Target, a carrier domain-containing protein from Gammaproteobacteria (possibly one domain of it): MNIATVVNSVIGELTDFEIDRITEQTLISDIHLVSLDYVSIQVALKKELGISIDVNKLPTANLNTIGEFYQFCREASV
Starting binder, a nanobody numbered sequentially along its chain: QVQLQESGGGLVQAGGSLRLSCAASGNISPDTIMGWYRQAPGKEREFVAAIDGDGGTVYADSVKGRFTISRDNAKNTVYLQMNSLKPEDTAVYYCASFLYDYWGQGTQVTVSS

Everything below, structures and outcomes alike, is computed from a model's scoring of the interface; nothing has been measured.

## Design 1: Asp52→Leu/Leu99→Thr

Two swaps go into the starting design, which serves as the first baseline. Asp52, in the binder's CDR2 loop, rests against the target's Leu36. Leu99, in CDR3, packs against target residues Ser35 and Pro59, while its backbone hydrogen-bonds to Asn56.

If Asp52→Leu/Leu99→Thr is applied to the binder, binding is predicted to go down, so the baseline stays. The model finds no reliable placement for the variant, leaving no new contacts to read. Threonine is smaller and more polar than leucine, which probably suits Pro59 less well, but the pair can't be separated.

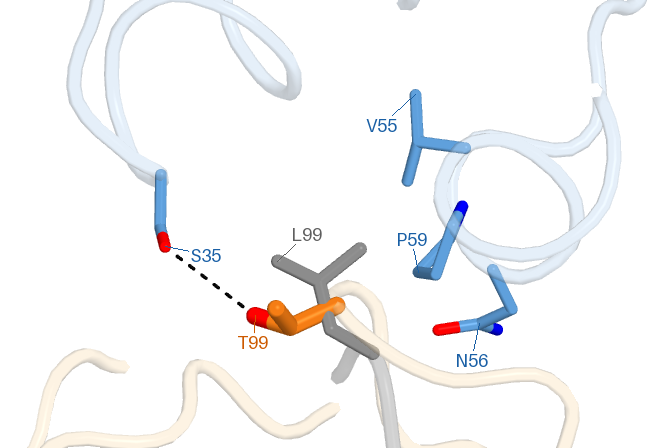
Close-up of Leu99→Thr, with the old side chain in gray, the new one in orange and target residues Ser35, Val55, Asn56 and Pro59 in blue. Dashes in these pictures mark polar contacts in a single prediction; some don't hold up in repeat predictions, and the text doesn't count them.

## Design 2: Asp52→Glu/Asp101→Leu

Asp52 is swapped again, this time for a longer residue with the same charge. The second swap is at Asp101 in CDR3, which makes only marginal contact with the target's Asn56.

The model classes the Asp52→Glu/Asp101→Leu variant as affinity-reducing, and the baseline is kept. Once more the predicted pose is too uncertain to show what replaces the old contacts. Leucine removes a charge beside polar Asn56, a possible cost, though the longer glutamate may be to blame instead.

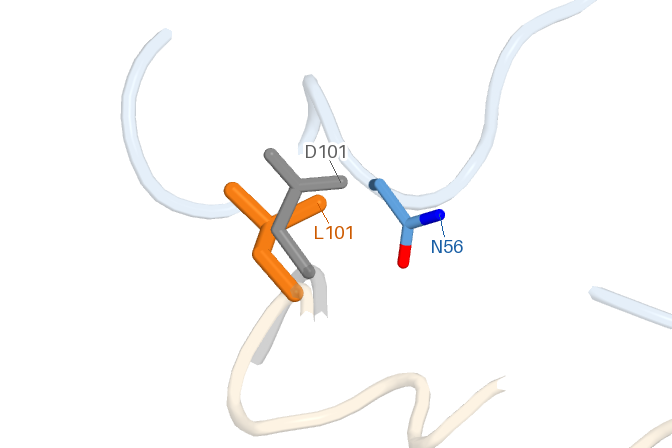
Close-up of Asp101→Leu, the variant laid onto the baseline's pose, with target residue Asn56.

## Design 3: Val58→Ala

A single swap in CDR2. Val58 sits on a greasy part of the target, touching Leu36, Val39 and Val43.

Predicted binding strength for the Val58→Ala variant seems lower than the baseline's, and the swap is dropped. The model no longer places the binder with confidence. Alanine is nonpolar too, but smaller, so the likely loss is surface buried against those three target residues.

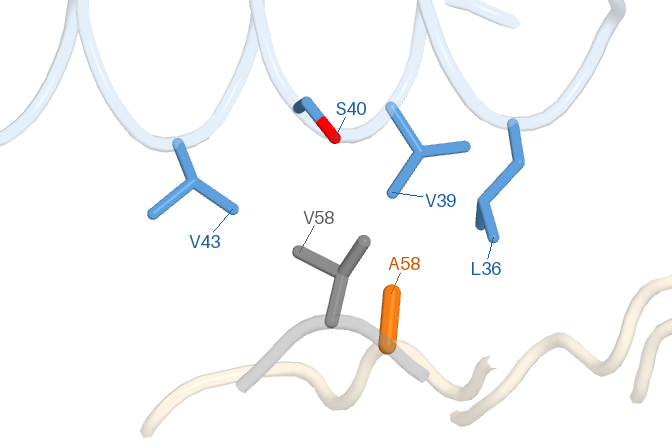
Close-up of Val58→Ala, with target residues Leu36, Val39, Ser40 and Val43.

## Design 4: Leu99→Phe

Leu99 in CDR3 is now swapped alone. In the baseline it packs on the target's Ser35 and Pro59, and its backbone holds a hydrogen bond to Asn56.

The predicted affinity flag for Leu99→Phe points up, and this variant becomes the new baseline. Phe99 keeps all of those contacts and adds packing on the target's Val55. The larger, aromatic side chain probably covers more nonpolar surface, and with only one swap made, the predicted gain belongs to it.

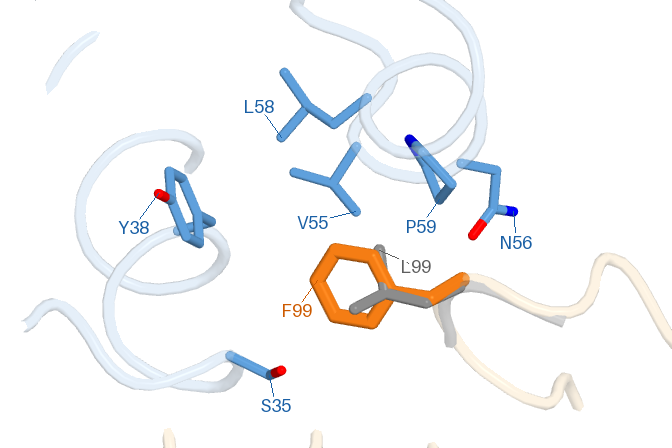
Close-up of Leu99→Phe, with target residues Ser35, Tyr38, Val55, Asn56, Leu58 and Pro59.

## Design 5: Val58→Trp/Phe99→Trp

Both swaps bring in tryptophan, the largest side chain. In the new baseline, Val58 touches the target's Leu36, Val39, Ser40 and Val43. Phe99 packs on Ser35, Val55 and Pro59, with its backbone bonded to Asn56.

The Val58→Trp/Phe99→Trp variant binds the target far worse, probably, according to the model, so the baseline stands. No dependable pose emerges. Two bulky rings may be more than these positions can hold, but the design doesn't show which one does the harm.

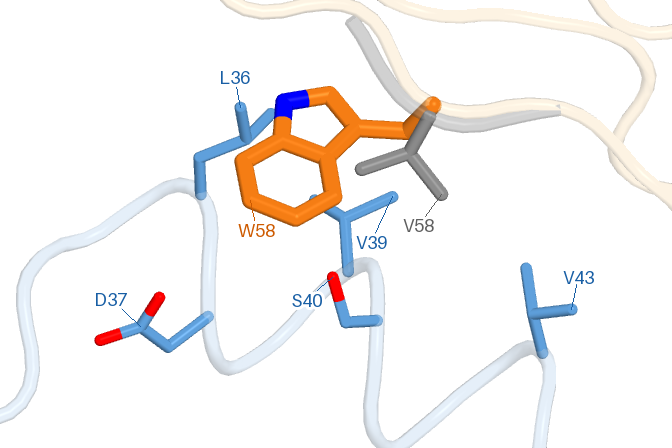
Close-up of Val58→Trp, the variant laid onto the baseline's pose, with target residues Leu36, Asp37, Val39, Ser40 and Val43.

## Design 6: Val58→Ile/Phe99→Tyr

The same two positions get gentler swaps. Isoleucine is slightly larger than valine, and tyrosine is phenylalanine plus a hydroxyl group. The contacts at stake are those of the previous design.

With Val58→Ile/Phe99→Tyr, the binder likely ranks below the baseline in predicted binding, and neither swap is carried forward. The whole pose changes: Ile58 now packs on the target's Gln42 and Val43, and Tyr99 on Leu14, away from its former partners. The added polar hydroxyl may disfavor the old nonpolar site, although Ile58 could equally contribute.

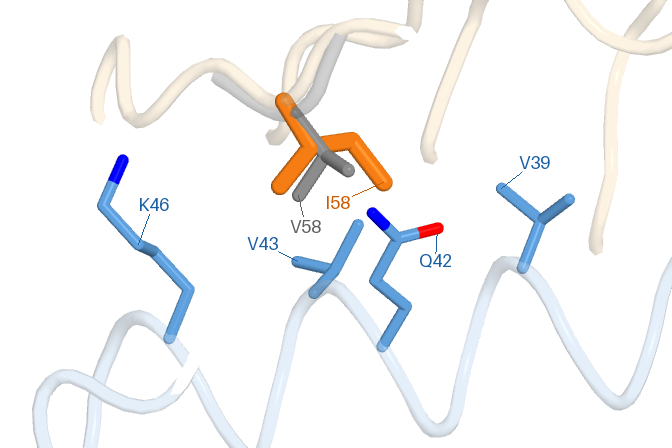
Close-up of Val58→Ile, the old binder laid onto the new pose, with target residues Val39, Gln42, Val43 and Lys46.

## Design 7: Thr57→Ser/Asp101→His

Both positions lie at the edge of the interface. Thr57 in CDR2 just reaches the target's Leu36, and Asp101 in CDR3 just reaches Asn56.

If Thr57→Ser/Asp101→His is applied to the binder, predicted binding will go down by a large margin, and the baseline is unchanged. The model can't settle on a pose. Histidine gives up aspartate's negative charge, which may matter, but contacts this light don't account for so large a drop.

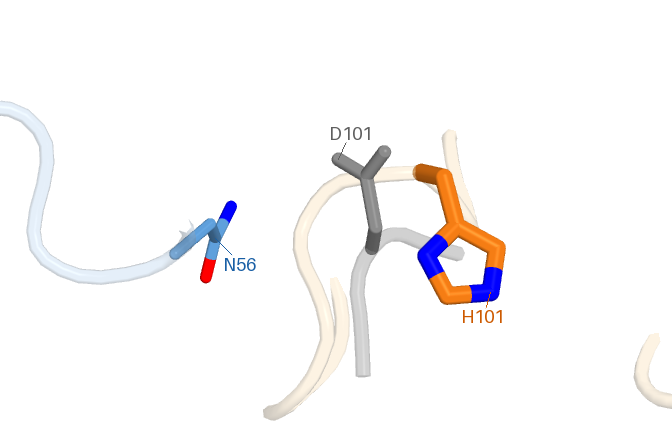
Close-up of Asp101→His, the variant laid onto the baseline's pose, with target residue Asn56.

## Design 8: Val58→Gly

Val58 is swapped alone again. It packs on the target's Leu36, Val39, Ser40 and Val43, and glycine has no side chain to put there.

By prediction, Val58→Gly is classed as strongly affinity-reducing, and the baseline keeps its valine. The variant has no trustworthy pose. The likely reason is simple: without a side chain, nothing at this position can fill the nonpolar patch.

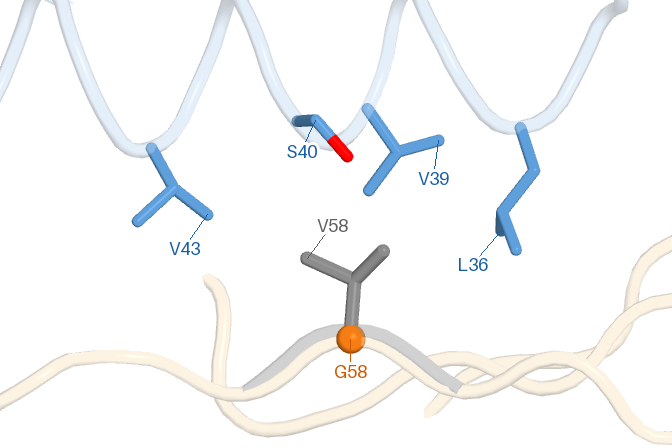
Close-up of Val58→Gly, the variant laid onto the baseline's pose, with target residues Leu36, Val39, Ser40 and Val43.

## Design 9: Gly56→Arg/Tyr59→Phe

Two more CDR2 positions are swapped. Gly56 brushes the target's Leu36, and Tyr59 brushes Val43.

Predicted binding strength for the Gly56→Arg/Tyr59→Phe variant seems higher than the baseline's, and both swaps are carried forward. Arg56 grazes Val34 as well as Leu36, while Phe59 still only grazes Val43. Losing tyrosine's hydroxyl may suit a nonpolar neighbor, but such small changes explain little, and the gain can't be assigned to either swap.

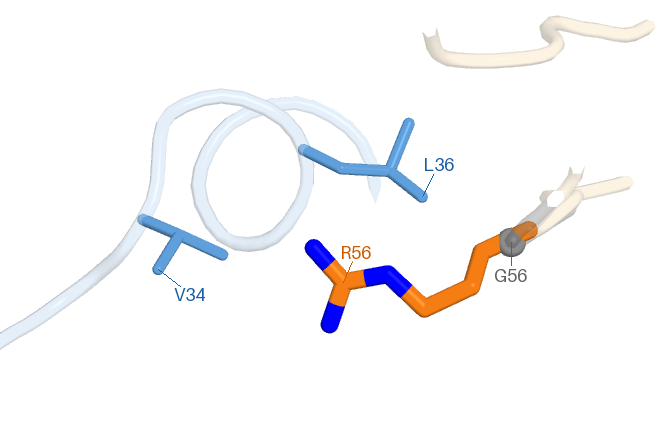
Close-up of Gly56→Arg, with target residues Val34 and Leu36.

## Design 10: Ile33→Val/Phe98→Leu

Both swaps trim a nonpolar side chain. Ile33, in CDR1, packs on the target's Ser35 and Leu36. Phe98, in CDR3, packs on Val39 and Val55.

The predicted affinity flag for Ile33→Val/Phe98→Leu points up, and the pair joins the baseline. Yet the contacts thin out. Val33 and Leu98 touch their surroundings only lightly, Tyr37 of the binder loses its hydrogen bond to the target's Gln42, and Asp101 loses its bond to and packing on Asn56. The contacts don't explain this improvement.

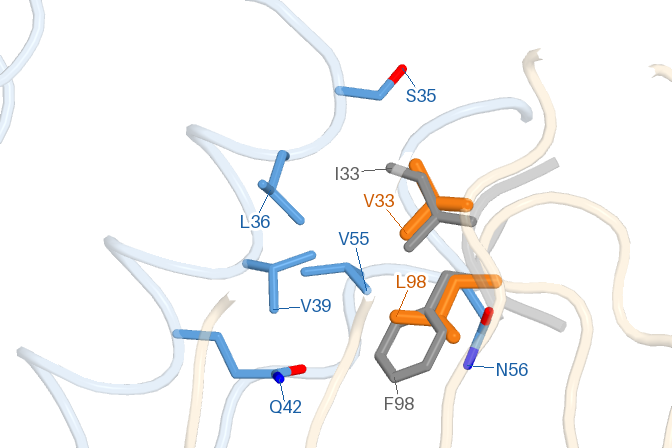
Close-up of Ile33→Val and Phe98→Leu, with target residues Ser35, Leu36, Val39, Gln42, Val55 and Asn56.

## Design 11: Pro30→Ser

Pro30 is in CDR1 and has no lasting contact with the target.

The Pro30→Ser variant binds the target about equally, probably, in the model's estimate, so the baseline stays as it is. Ser30 makes no lasting contact either. With nothing to lose or gain at the interface, a level result is unsurprising.

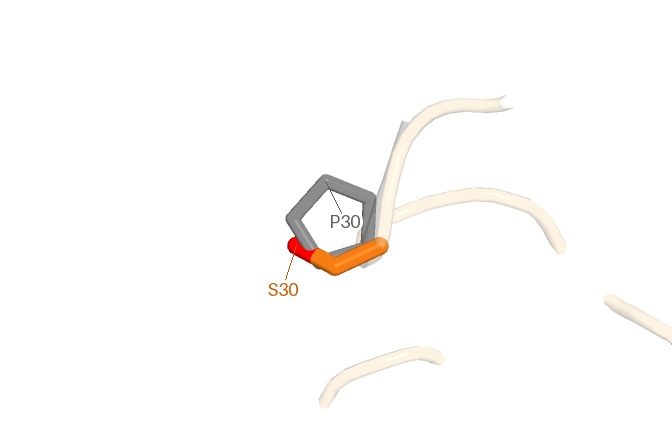
Close-up of Pro30→Ser, with no target residue near enough to be drawn.

## Design 12: Asp52→Leu

This swap appeared earlier with a partner and is now made alone. Asp52 still rests against the target's Leu36.

With Asp52→Leu, the binder likely ranks far below the baseline in predicted binding, and aspartate is retained. The predicted pose is again unreliable. Size and greasiness alone would suggest that leucine suits Leu36, so that one contact doesn't explain the loss. Aspartate's charge may matter in some way the contacts don't reveal.

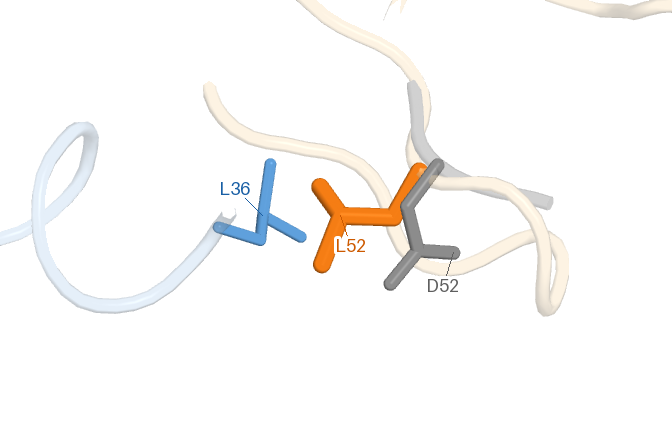
Close-up of Asp52→Leu, the variant laid onto the baseline's pose, with target residue Leu36.

## Design 13: Val33→Ile/Phe99→Trp

One swap restores the original Ile33; the other retries tryptophan at position 99. Val33 lightly touches the target's Ser35 and Leu36. Phe99 now packs on Ser35, Tyr38, Val39, Val55 and Pro59, its backbone still bonded to Asn56.

If Val33→Ile/Phe99→Trp is applied to the binder, predicted binding will go down sharply, and the baseline holds. Ile33 packs more fully on Ser35 and Leu36. Trp99 keeps the backbone bond and gains Leu58 but gives up Val39 and Val55. Its extra bulk may fit less well, though the swaps remain entangled.

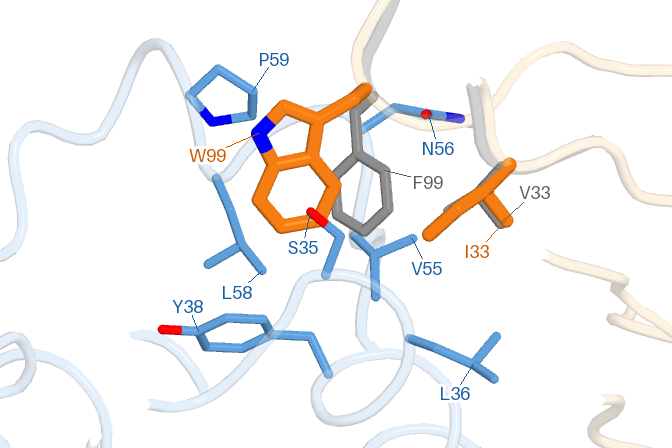
Close-up of Val33→Ile and Phe99→Trp, with target residues Ser35, Leu36, Tyr38, Val55, Asn56, Leu58 and Pro59.

## Design 14: Ser97→His

Ser97, in CDR3, comes only just within reach of the target's Asn56.

The model classes Ser97→His as affinity-neutral, and the baseline is kept. His97 touches Asn56 just as faintly. A larger, aromatic side chain apparently finds nothing new to hold.

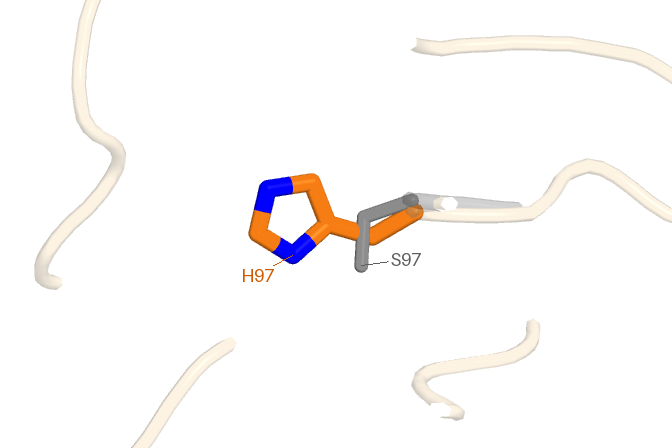
Close-up of Ser97→His, with no target residue near enough to be drawn.

## Design 15: Phe59→Ile/Phe99→Asn

Both swaps remove an aromatic ring. Phe59 skims the target's Val43, whereas Phe99 has the broad CDR3 contacts described above.

Predicted binding strength for the Phe59→Ile/Phe99→Asn variant seems far lower than the baseline's, and neither swap is kept. Ile59 still skims Val43. Asn99 has only a hydrogen bond to Ser35, even as the binder's Val33 and Ala50 pack more closely on the target. Small, polar asparagine probably can't replace phenylalanine's nonpolar packing, though Ile59 may share the blame.

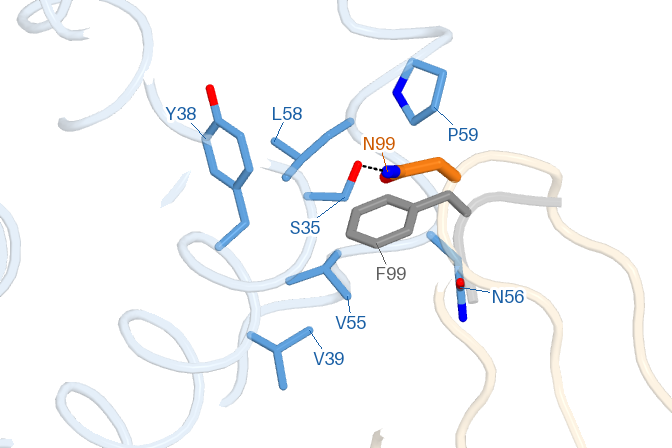
Close-up of Phe99→Asn, with target residues Ser35, Tyr38, Val39, Val55, Asn56, Leu58 and Pro59.

## Design 16: Arg56→Phe/Thr57→Met

Two neighboring CDR2 residues are swapped for large nonpolar ones. Arg56 grazes the target's Val34 and Leu36, and Thr57 grazes Leu36.

The predicted affinity flag for Arg56→Phe/Thr57→Met points steeply down, and the baseline survives. The binder adopts a different pose, with Phe56 packed on the target's Lys46 and Lys47 and Met57 without lasting contact. Added greasy surface may favor this other placement, but which swap drives the shift is unclear.

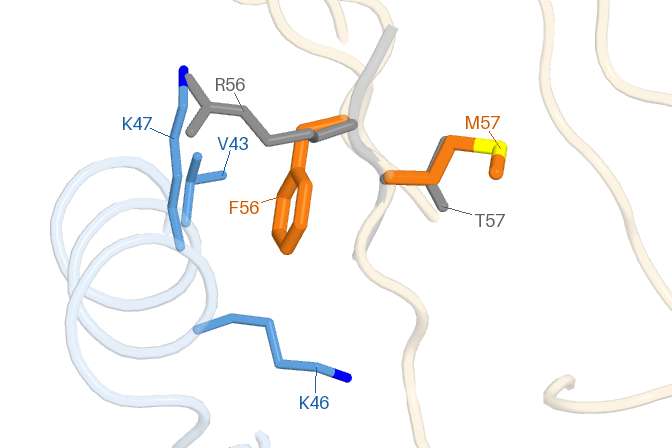
Close-up of Arg56→Phe and Thr57→Met, the old binder laid onto the new pose, with target residues Val43, Lys46 and Lys47.

## What this target wants from a binder

The best design overall is the baseline left standing, with Ile33→Val, Gly56→Arg, Tyr59→Phe, Phe98→Leu and Leu99→Phe. It is predicted to bind far better than the start.

Final binder: QVQLQESGGGLVQAGGSLRLSCAASGNISPDTVMGWYRQAPGKEREFVAAIDGDGRTVFADSVKGRFTISRDNAKNTVYLQMNSLKPEDTAVYYCASLFYDYWGQGTQVTVSS

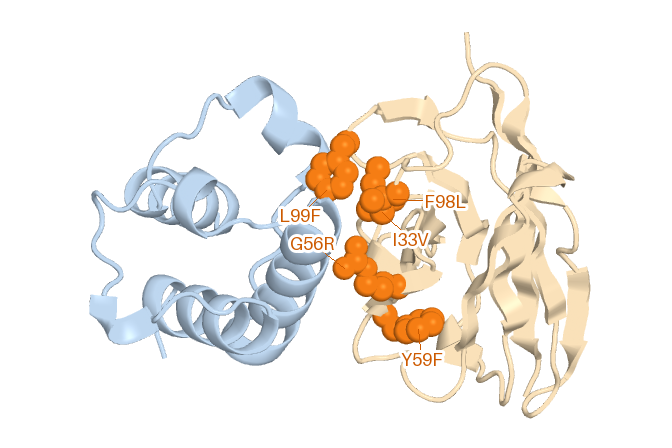
The whole final complex, target in pale blue and binder in pale orange, with side chains that differ from the start as orange spheres.

The predictions favor a compact nonpolar core. Position 99 carries much of it and favors phenylalanine, which packs among Ser35, Tyr38, Val39, Val55 and Pro59 of the target. Only the gain from leucine to phenylalanine is isolated; threonine, tyrosine, tryptophan and asparagine all fared worse, but always with a partner swap.

Position 58 favors valine against Leu36, Val39, Ser40 and Val43. Alanine and glycine, each tested alone, are predicted to be too small. Isoleucine and tryptophan also lost, in pairs. The binder's Phe47 adds nonpolar packing on Val39, Gln42 and Val43.

Charge has its place too. Asp52 is best left alone: leucine fails there even by itself, and glutamate failed in a pair. Asp61 forms a salt bridge with the target's Lys47, so a negative charge there looks worth keeping, though no swap tested it. Replacing Asp101 also looks risky, but only on paired evidence.

Arg56 with Phe59, and Val33 with Leu98, are favored as pairs, with no credit assignable within either. Positions 30 and 97 seem tolerant of the single swaps tried. Above all, the predictions advise against shrinking Val58, making position 99 polar, or assuming that more bulk or more contacts means stronger binding.